The target, a dockerin domain-containing protein from Oscillospiraceae: MTTEPIIVTGIVSGTIKVSDANSETEMTVVAISSDGAETTVTATSMGTYTFENLEAGSYTLTISGGKYADRSYEITVTEGENTQDVELNPYGDINGDGKITTADVGMANSHAKGVITLTDYGFACADVKIDGSISTADVGMINSHAKSVSTLW

The starting binder, a 126-residue nanobody: DVQLVESGGGLVQAGGSLRLSCAASGFTFSYSNMYWGRQAPGKGREWVSGIFPSGSFTAYASSVKGRFTISRDNAKNTLYLQMNNLKPEDTALYYCVKARGYSFRFTLDSDKYGYWGQGTQVTVSS

In silico complex, binder last:
Amino acid sequence: MTTEPIIVTGIVSGTIKVSDANSETEMTVVAISSDGAETTVTATSMGTYTFENLEAGSYTLTISGGKYADRSYEITVTEGENTQDVELNPYGDINGDGKITTADVGMANSHAKGVITLTDYGFACADVKIDGSISTADVGMINSHAKSVSTLW
Amino acid sequence: DVQLVESGGGLVQAGGSLRLSCAASGFTFSYSNMYWGRQAPGKGREWVSGIFPSGSFTAYASSVKGRFTISRDNAKNTLYLQMNNLKPEDTALYYCVKARGYSFRFTLDSDKYGYWGQGTQVTVSS
């Protein structure tokens, strides 16, 4: 007679797509369980990632690297295969079209003025100072990139 | 400017409870990952718990899971830690933490990449 608990595991995998195409950057992918355990894999910005053996449960999946705004996904891992594809934008690319233009400047400025509310990831892309706020300084930095005066990354 | 002000610490008997609060200002709280960290006397800083911007995902160090509950009120820009069944080993200075970026991580390289409050002391006597 056995009293050992049955541990259910799953595989988590997916593709990484970036808005600015053909950029190859090393990405760090971290699965963080509700118990605080971290499992890390690496992938490229145009590739796939795989976690082979995660205990079933609730996780966050966090992707970071290079010029890309960090992104997190909430996932639930079940037995077998679990798919979570990832989409990333460079900092400043708020609308995800792969370029930093006056359209992005307008979105950041409109959010800063309370005219619109950005999505969670749109906010992360607009917060180019990475200080938790979208200020006139952030808008100015995005504008300087859009006009080829300086670069964000 | 990021400001984090902790309160609610104190002296409590083992088995007791405390509720910590953190008033946040100077950033958009509702878009930020938030954490509690602690530092026991003579020890390094450790993560205690973390919470997503929405509050829908939470994580806990194994030493506190089942006893501590992190929560947030985005309308009040306030982070909470409910600590139940306290043990002497929970004695520490407890810090409210905002990560600088948007990565949700428990790996402490926090002095480079985070904003920490001044802390509130929790002392658990036997």

Numbering runs sequentially along each chain, not by an antibody scheme. The nanobody's CDR1 loop meets the target's helical side around F123, CDR2 lies on strands around T60 and E74, and CDR3 spans both. All structures and binding effects here are computed, not measured. Each round mutates the template, the best design so far.

## Round 1: Y31

The binder's Y31 rests against target H111, D120 and F123 and hydrogen-bonds to the L118 backbone. What does Y to W at position 31 do?

It ranks far worse, with no reliable pose. Tryptophan is bulkier and lacks the hydroxyl, so it probably cannot reproduce tyrosine's fit.

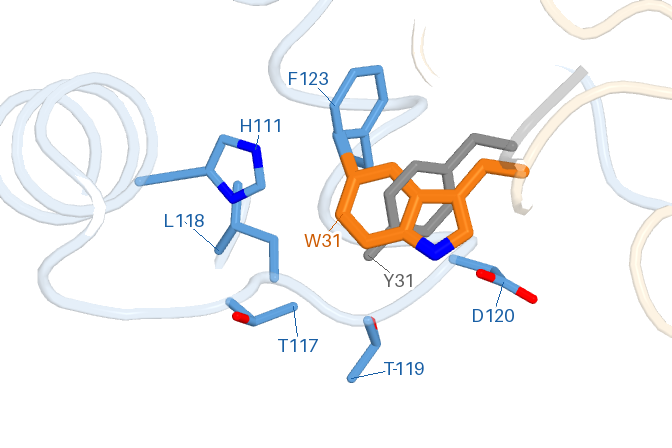
Y to W at position 31 near target H111, L118, D120 and F123, with the old side chain gray, the new orange and the target blue. In every panel, a dashed line is a polar contact in that particular model; only those that persist from model to model count as bonds in the text.

## Round 2: S56

Binder S56 hydrogen-bonds to target E74. How does S to E at position 56 fare?

The design ranks far worse and cannot be placed confidently. Repulsion between neighboring glutamates is a likely cause.

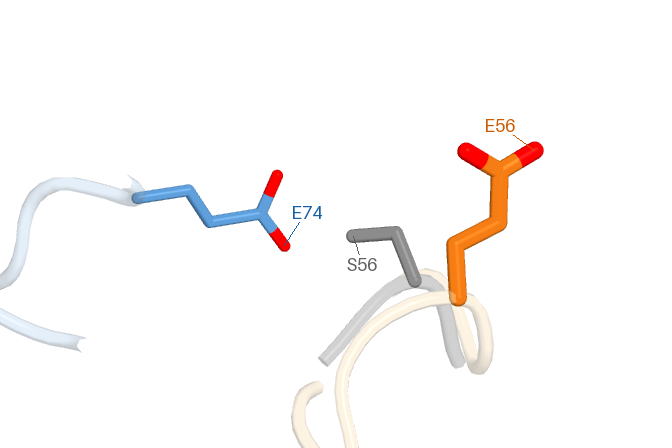
S to E at position 56 near target E74, overlaid on the earlier pose.

## Round 3: F52, A99 and T107

Binder F52 touches target T60, S72 and E74, A99 makes no lasting contact, and T107 hydrogen-bonds to target E38. What about F to T at position 52, A to G at 99 and T to N at 107?

This combination ranks better and becomes the template. T52 hydrogen-bonds to E74, G99 makes no steady contact, and N107 simply leans on E38. A hydroxyl may suit E74 better than a ring, but no mutation can be credited individually.

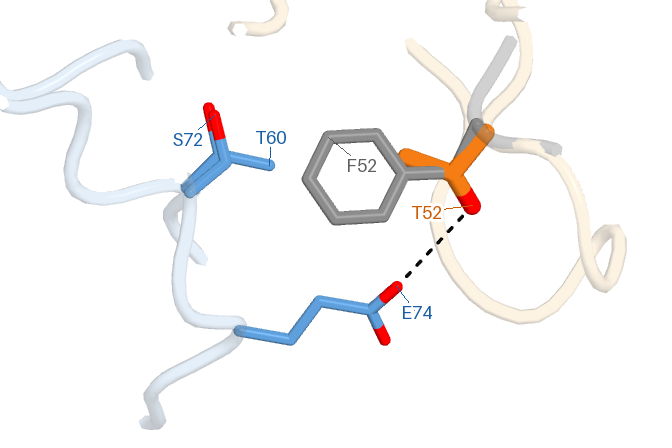
F to T at position 52 near target T60, S72 and E74.

## Round 4: F57, R100 and S103

Binder F57 covers target S34, S58, Y59, T60 and E74, R100 grazes I130, and S103 touches T62 and hydrogen-bonds to D70. What follows from F to L at position 57, R to V at 100 and S to T at 103?

Together they rank far worse, leaving no dependable pose. Leucine may cover less surface than the ring, though any of the mutations could be responsible.

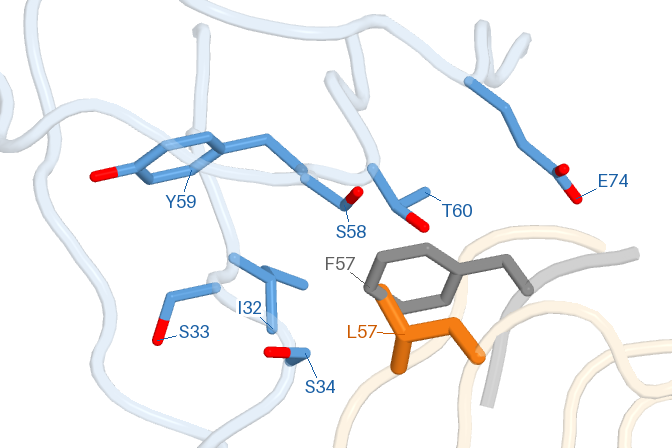
F to L at position 57 near target S34, S58, Y59, T60 and E74.

## Round 5: F57

How does F to N at position 57, on that same target patch, do alone?

It ranks far worse, and the pose is uncertain. A small polar amide probably cannot replace a broad ring lying across the strands.

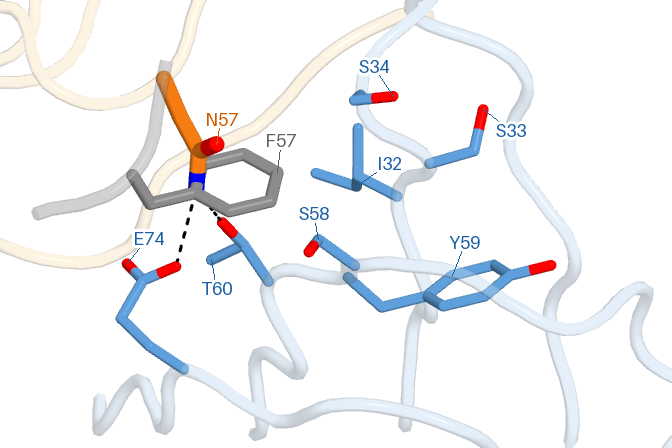
F to N at position 57 near target S34, Y59, T60 and E74.

## Round 6: S56, S103 and F104

Binder S56 and S103 bond to target E74 and D70, respectively. F104 sits on target I32 and T60, its backbone hydrogen-bonded to T62 and S72. What about S to G at position 56, S to T at 103 and F to V at 104?

The result ranks far worse, without a convincing pose. Lost packing at 104 is plausible, but the effects cannot be separated.

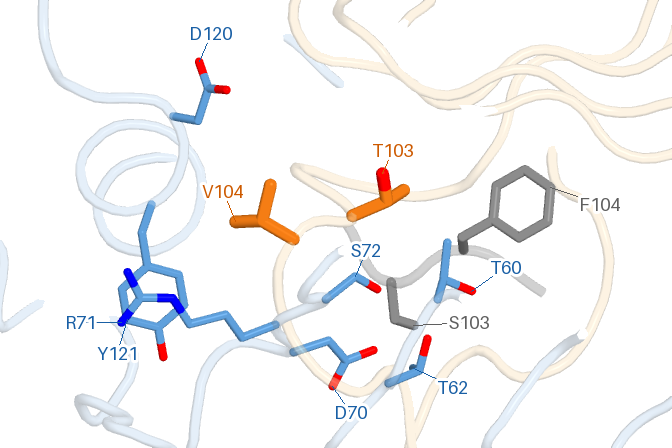
F to V at position 104 and S to T at 103 near target T60, T62, D70 and S72, overlaid on the earlier pose.

## Round 7: R105

Binder R105 forms a salt bridge with target E38 and touches T62. What does R to W at position 105 bring?

It ranks far worse, and no trustworthy pose emerges. This acidic region likely prefers a flexible positive side chain to a rigid, neutral one.

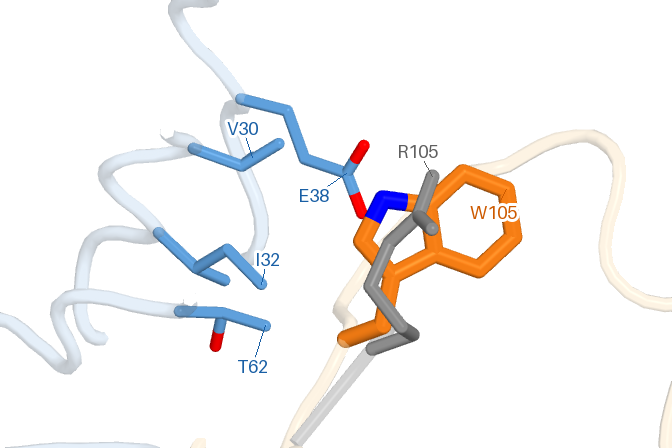
R to W at position 105 near target I32, E38 and T62, overlaid on the earlier pose.

## Round 8: S103

Binder S103 contacts target T62 and hydrogen-bonds to D70. What happens with S to A at position 103?

The mutant ranks better and is the new template. A103 nestles against target T62, D70 and R71. Binder R100 settles on target I130, and R105 switches its salt bridge from E38 to D70, while F106 and N107 let go of E38. Removing the hydroxyl may free D70 for the arginine.

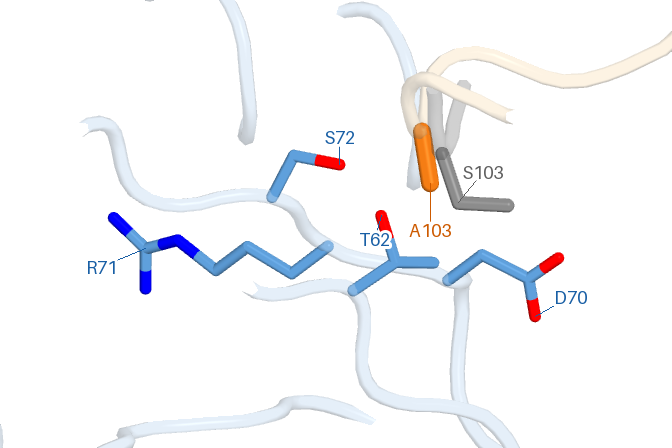
S to A at position 103 near target T62, D70 and R71.

## Round 9: Y102, F104 and F106

Binder Y102 lies against target F123, A124 and D127, hydrogen-bonding to D127 and the G132 backbone. F104 covers target I32 and T60, and F106 touches G36. What about Y to N at position 102, F to Q at 104 and F to T at 106?

The design ranks far worse and adopts a different pose. N102 only brushes target D70 and A124, Q104 skims D70 and S72, and T106 has no steady contact. Losing these rings together probably unseats CDR3.

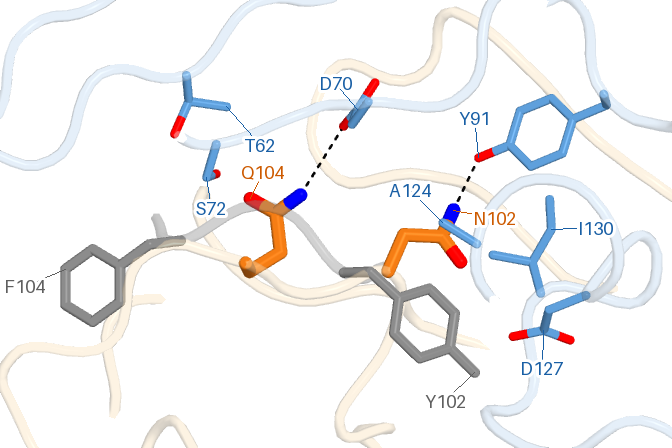
Y to N at position 102 and F to Q at 104 near target D70, S72, A124 and D127.

## Round 10: F27

Binder F27 rests on target G132. How does F to N at position 27 fare?

It ranks far worse. N27 makes no lasting contact. Binder Y102 loses its hydrogen bond to G132, and T28 trades its backbone bond there for a side-chain one. New contacts, including binder Y115 with the target's D131 backbone, do not compensate. The ring may hold CDR1 in position.

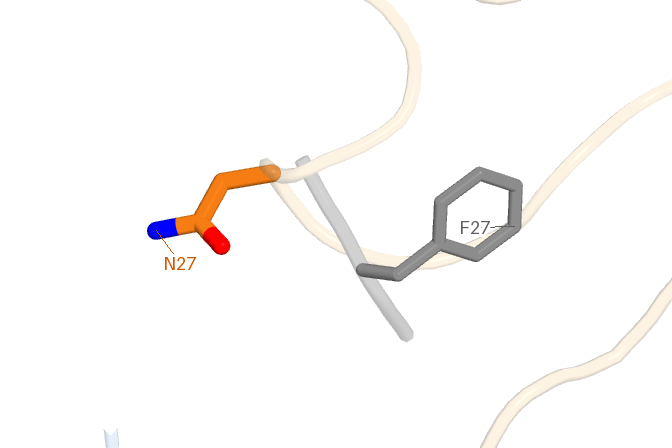
F to N at position 27, with the old binder overlaid on the new pose and no target residue close enough to draw.

## Round 11: S110

Binder S110 has no steady target contact. What does S to P at position 110 do?

The ranking hardly moves, so the template stays. P110 also stays clear of the target, which may explain the tolerance, although binder R100 loses touch with target I130.

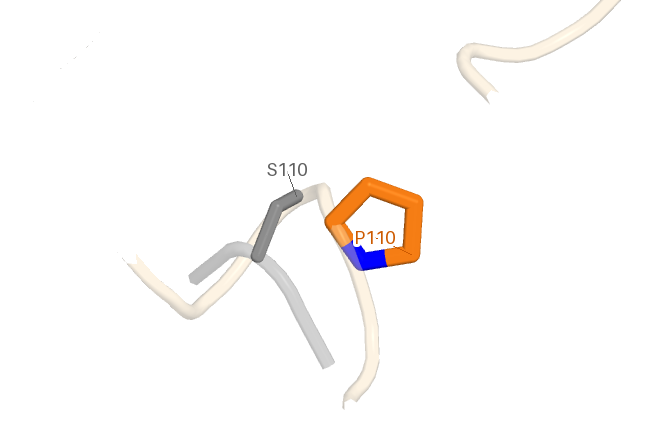
S to P at position 110, with no target residue close enough to draw.

## Round 12: F104

Binder F104 sits on target I32 and T60. What about F to H at position 104?

Histidine ranks far worse and yields no reliable pose. Its ring is probably too small and polar for this patch.

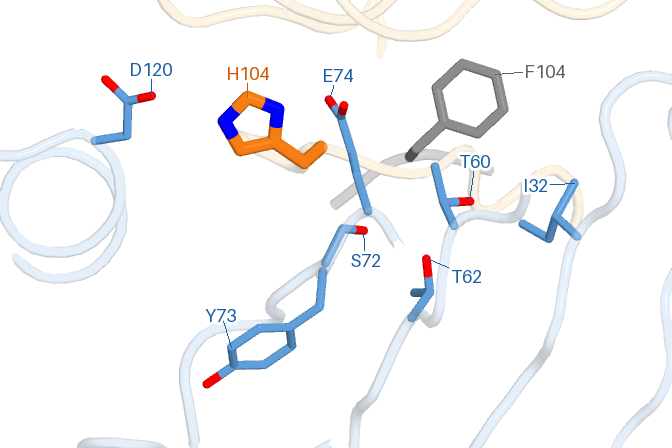
F to H at position 104 near target I32, T60, T62 and S72, overlaid on the earlier pose.

## Round 13: S56

Binder S56 still hydrogen-bonds to target E74. How does S to G at position 56 do alone?

It ranks about the same and is not kept. G56 barely reaches E74, but binder S54 gains a hydrogen bond to it and T52 packs against it, apparently compensating. This points to the other mutations in round 6, though the template has since changed.

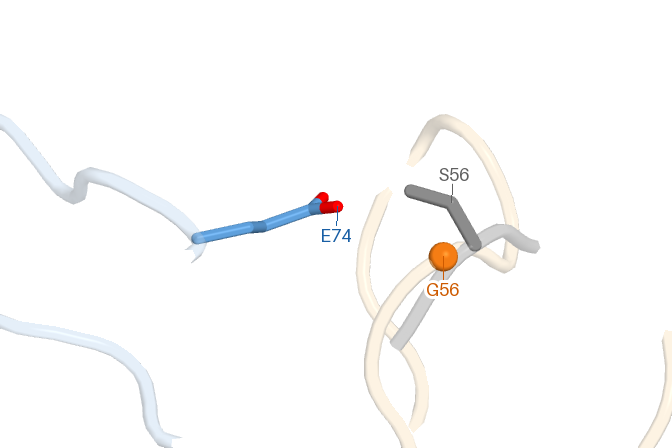
S to G at position 56 near target E74.

## Round 14: F27, Y31 and Y115

Binder F27 touches target G132, Y31 contacts L118, D120 and F123, and Y115 grazes I130 and D131. What comes of F to P at position 27, Y to P at 31 and Y to H at 115?

The trio ranks far worse, with no credible pose. The prolines remove aromatic contacts and may distort CDR1, but individual effects are unknown.

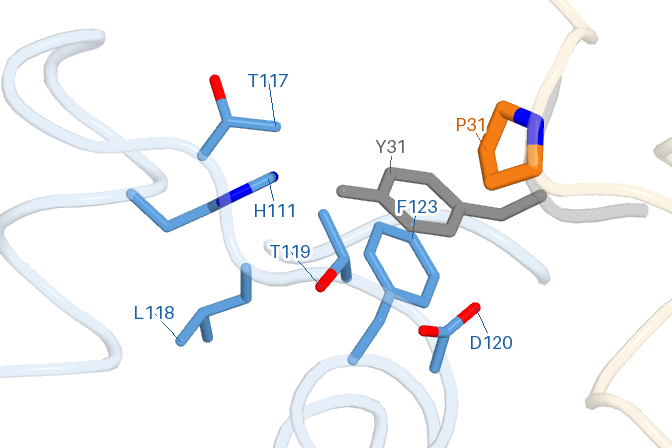
Y to P at position 31 near target L118, D120 and F123.

## Round 15: F104

What does F to L at position 104 do against target I32 and T60?

Leucine ranks far worse and cannot be placed confidently. Taken with histidine, this suggests the site needs a side chain both flat and hydrophobic.

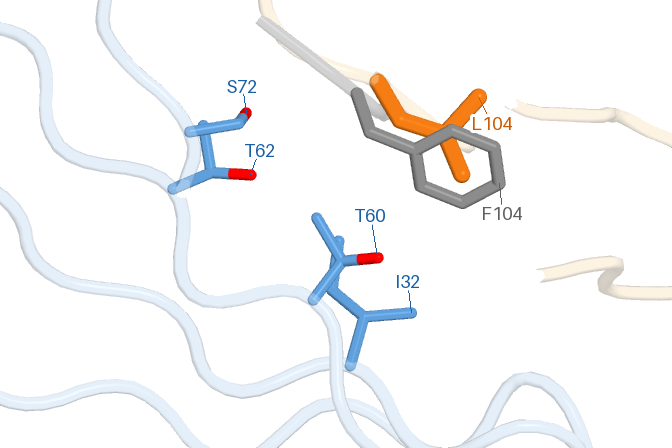
F to L at position 104 near target I32, T60, T62 and S72.

## Round 16: S56, Y102 and F104

Binder S56 bonds to target E74, Y102 bonds to D127 and G132, and F104 covers I32 and T60. What about S to K at position 56, Y to F at 102 and F to G at 104?

This set ranks far worse, its pose uncertain. Losing F104 could suffice, so the other mutations cannot be judged.

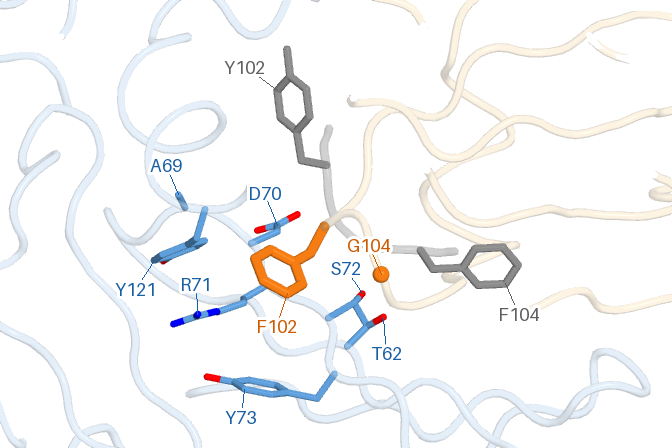
Y to F at position 102 and F to G at 104 near target T62, D70, R71 and S72, overlaid on the earlier pose.

## Round 17: F106

Binder F106 leans on target G36. How does F to P at position 106 fare?

The two rank about level, and the template stands. P106 touches target I32, binder W47 meets target D35 and G36, and the binder's Y102 backbone bonds to D70. These contacts may offset the missing aromatic ring.

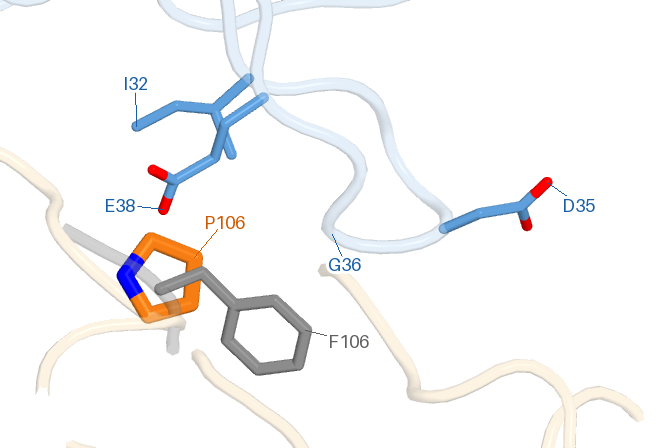
F to P at position 106 near target I32, D35 and G36.

## Round 18: Y102

Binder Y102 packs against target F123 and A124 and hydrogen-bonds to D127 and G132. What does Y to E at position 102 do?

It ranks far worse, with no dependable pose. Glutamate gives up the ring and hydroxyl, and D127 probably repels it.

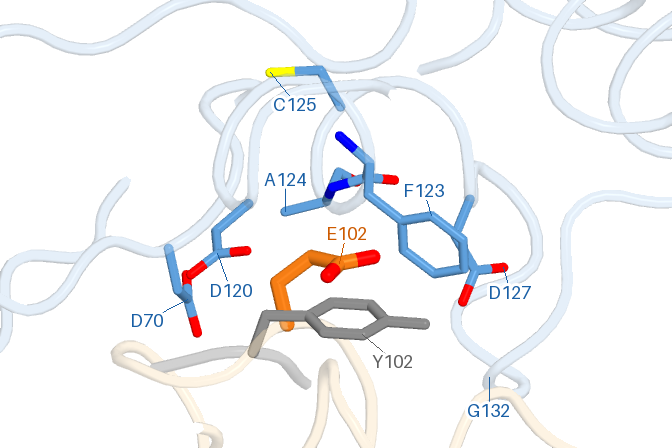
Y to E at position 102 near target F123, A124, D127 and G132, overlaid on the earlier pose.

## The final design

The best design comes from round 8 and carries T52, G99, A103 and N107. It ranks far better than the start, with a confidently predicted interface.

Its sequence: DVQLVESGGGLVQAGGSLRLSCAASGFTFSYSNMYWGRQAPGKGREWVSGITPSGSFTAYASSVKGRFTISRDNAKNTLYLQMNNLKPEDTALYYCVKGRGYAFRFNLDSDKYGYWGQGTQVTVSS

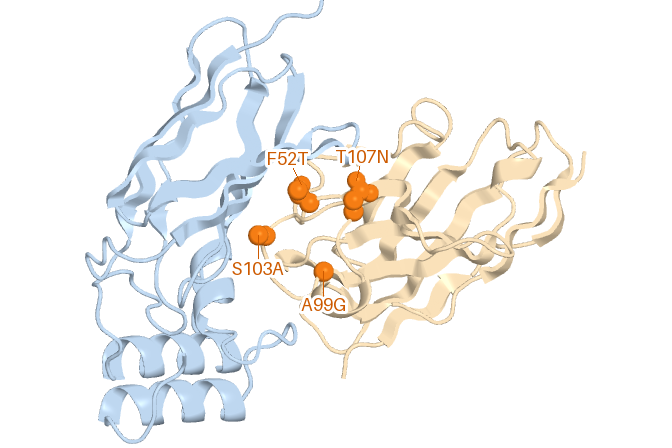
The final complex, with the target pale blue, the binder pale orange and side chains that differ from the start as orange spheres.

## What this target wants

The predictions favor an interface carried by aromatic binder residues. Phenylalanine suits position 27 by target G132, position 57 across the strands, and position 104 on I32 and T60, where even leucine and histidine rank far worse. Tyrosine suits 31 and 102, packing around target F123 while making hydrogen bonds.

Near the target's acids, the predictions favor arginine at binder position 105 and alanine at 103 beside D70, and serine or glycine at 56 beside E74. Threonine at 52 also pairs with E74, though it was never tested alone. Positions 106 and 110 tolerate proline. The changes to avoid are glutamate facing target E74 or D127, tryptophan at binder positions 31 or 105, and smaller replacements for the key rings.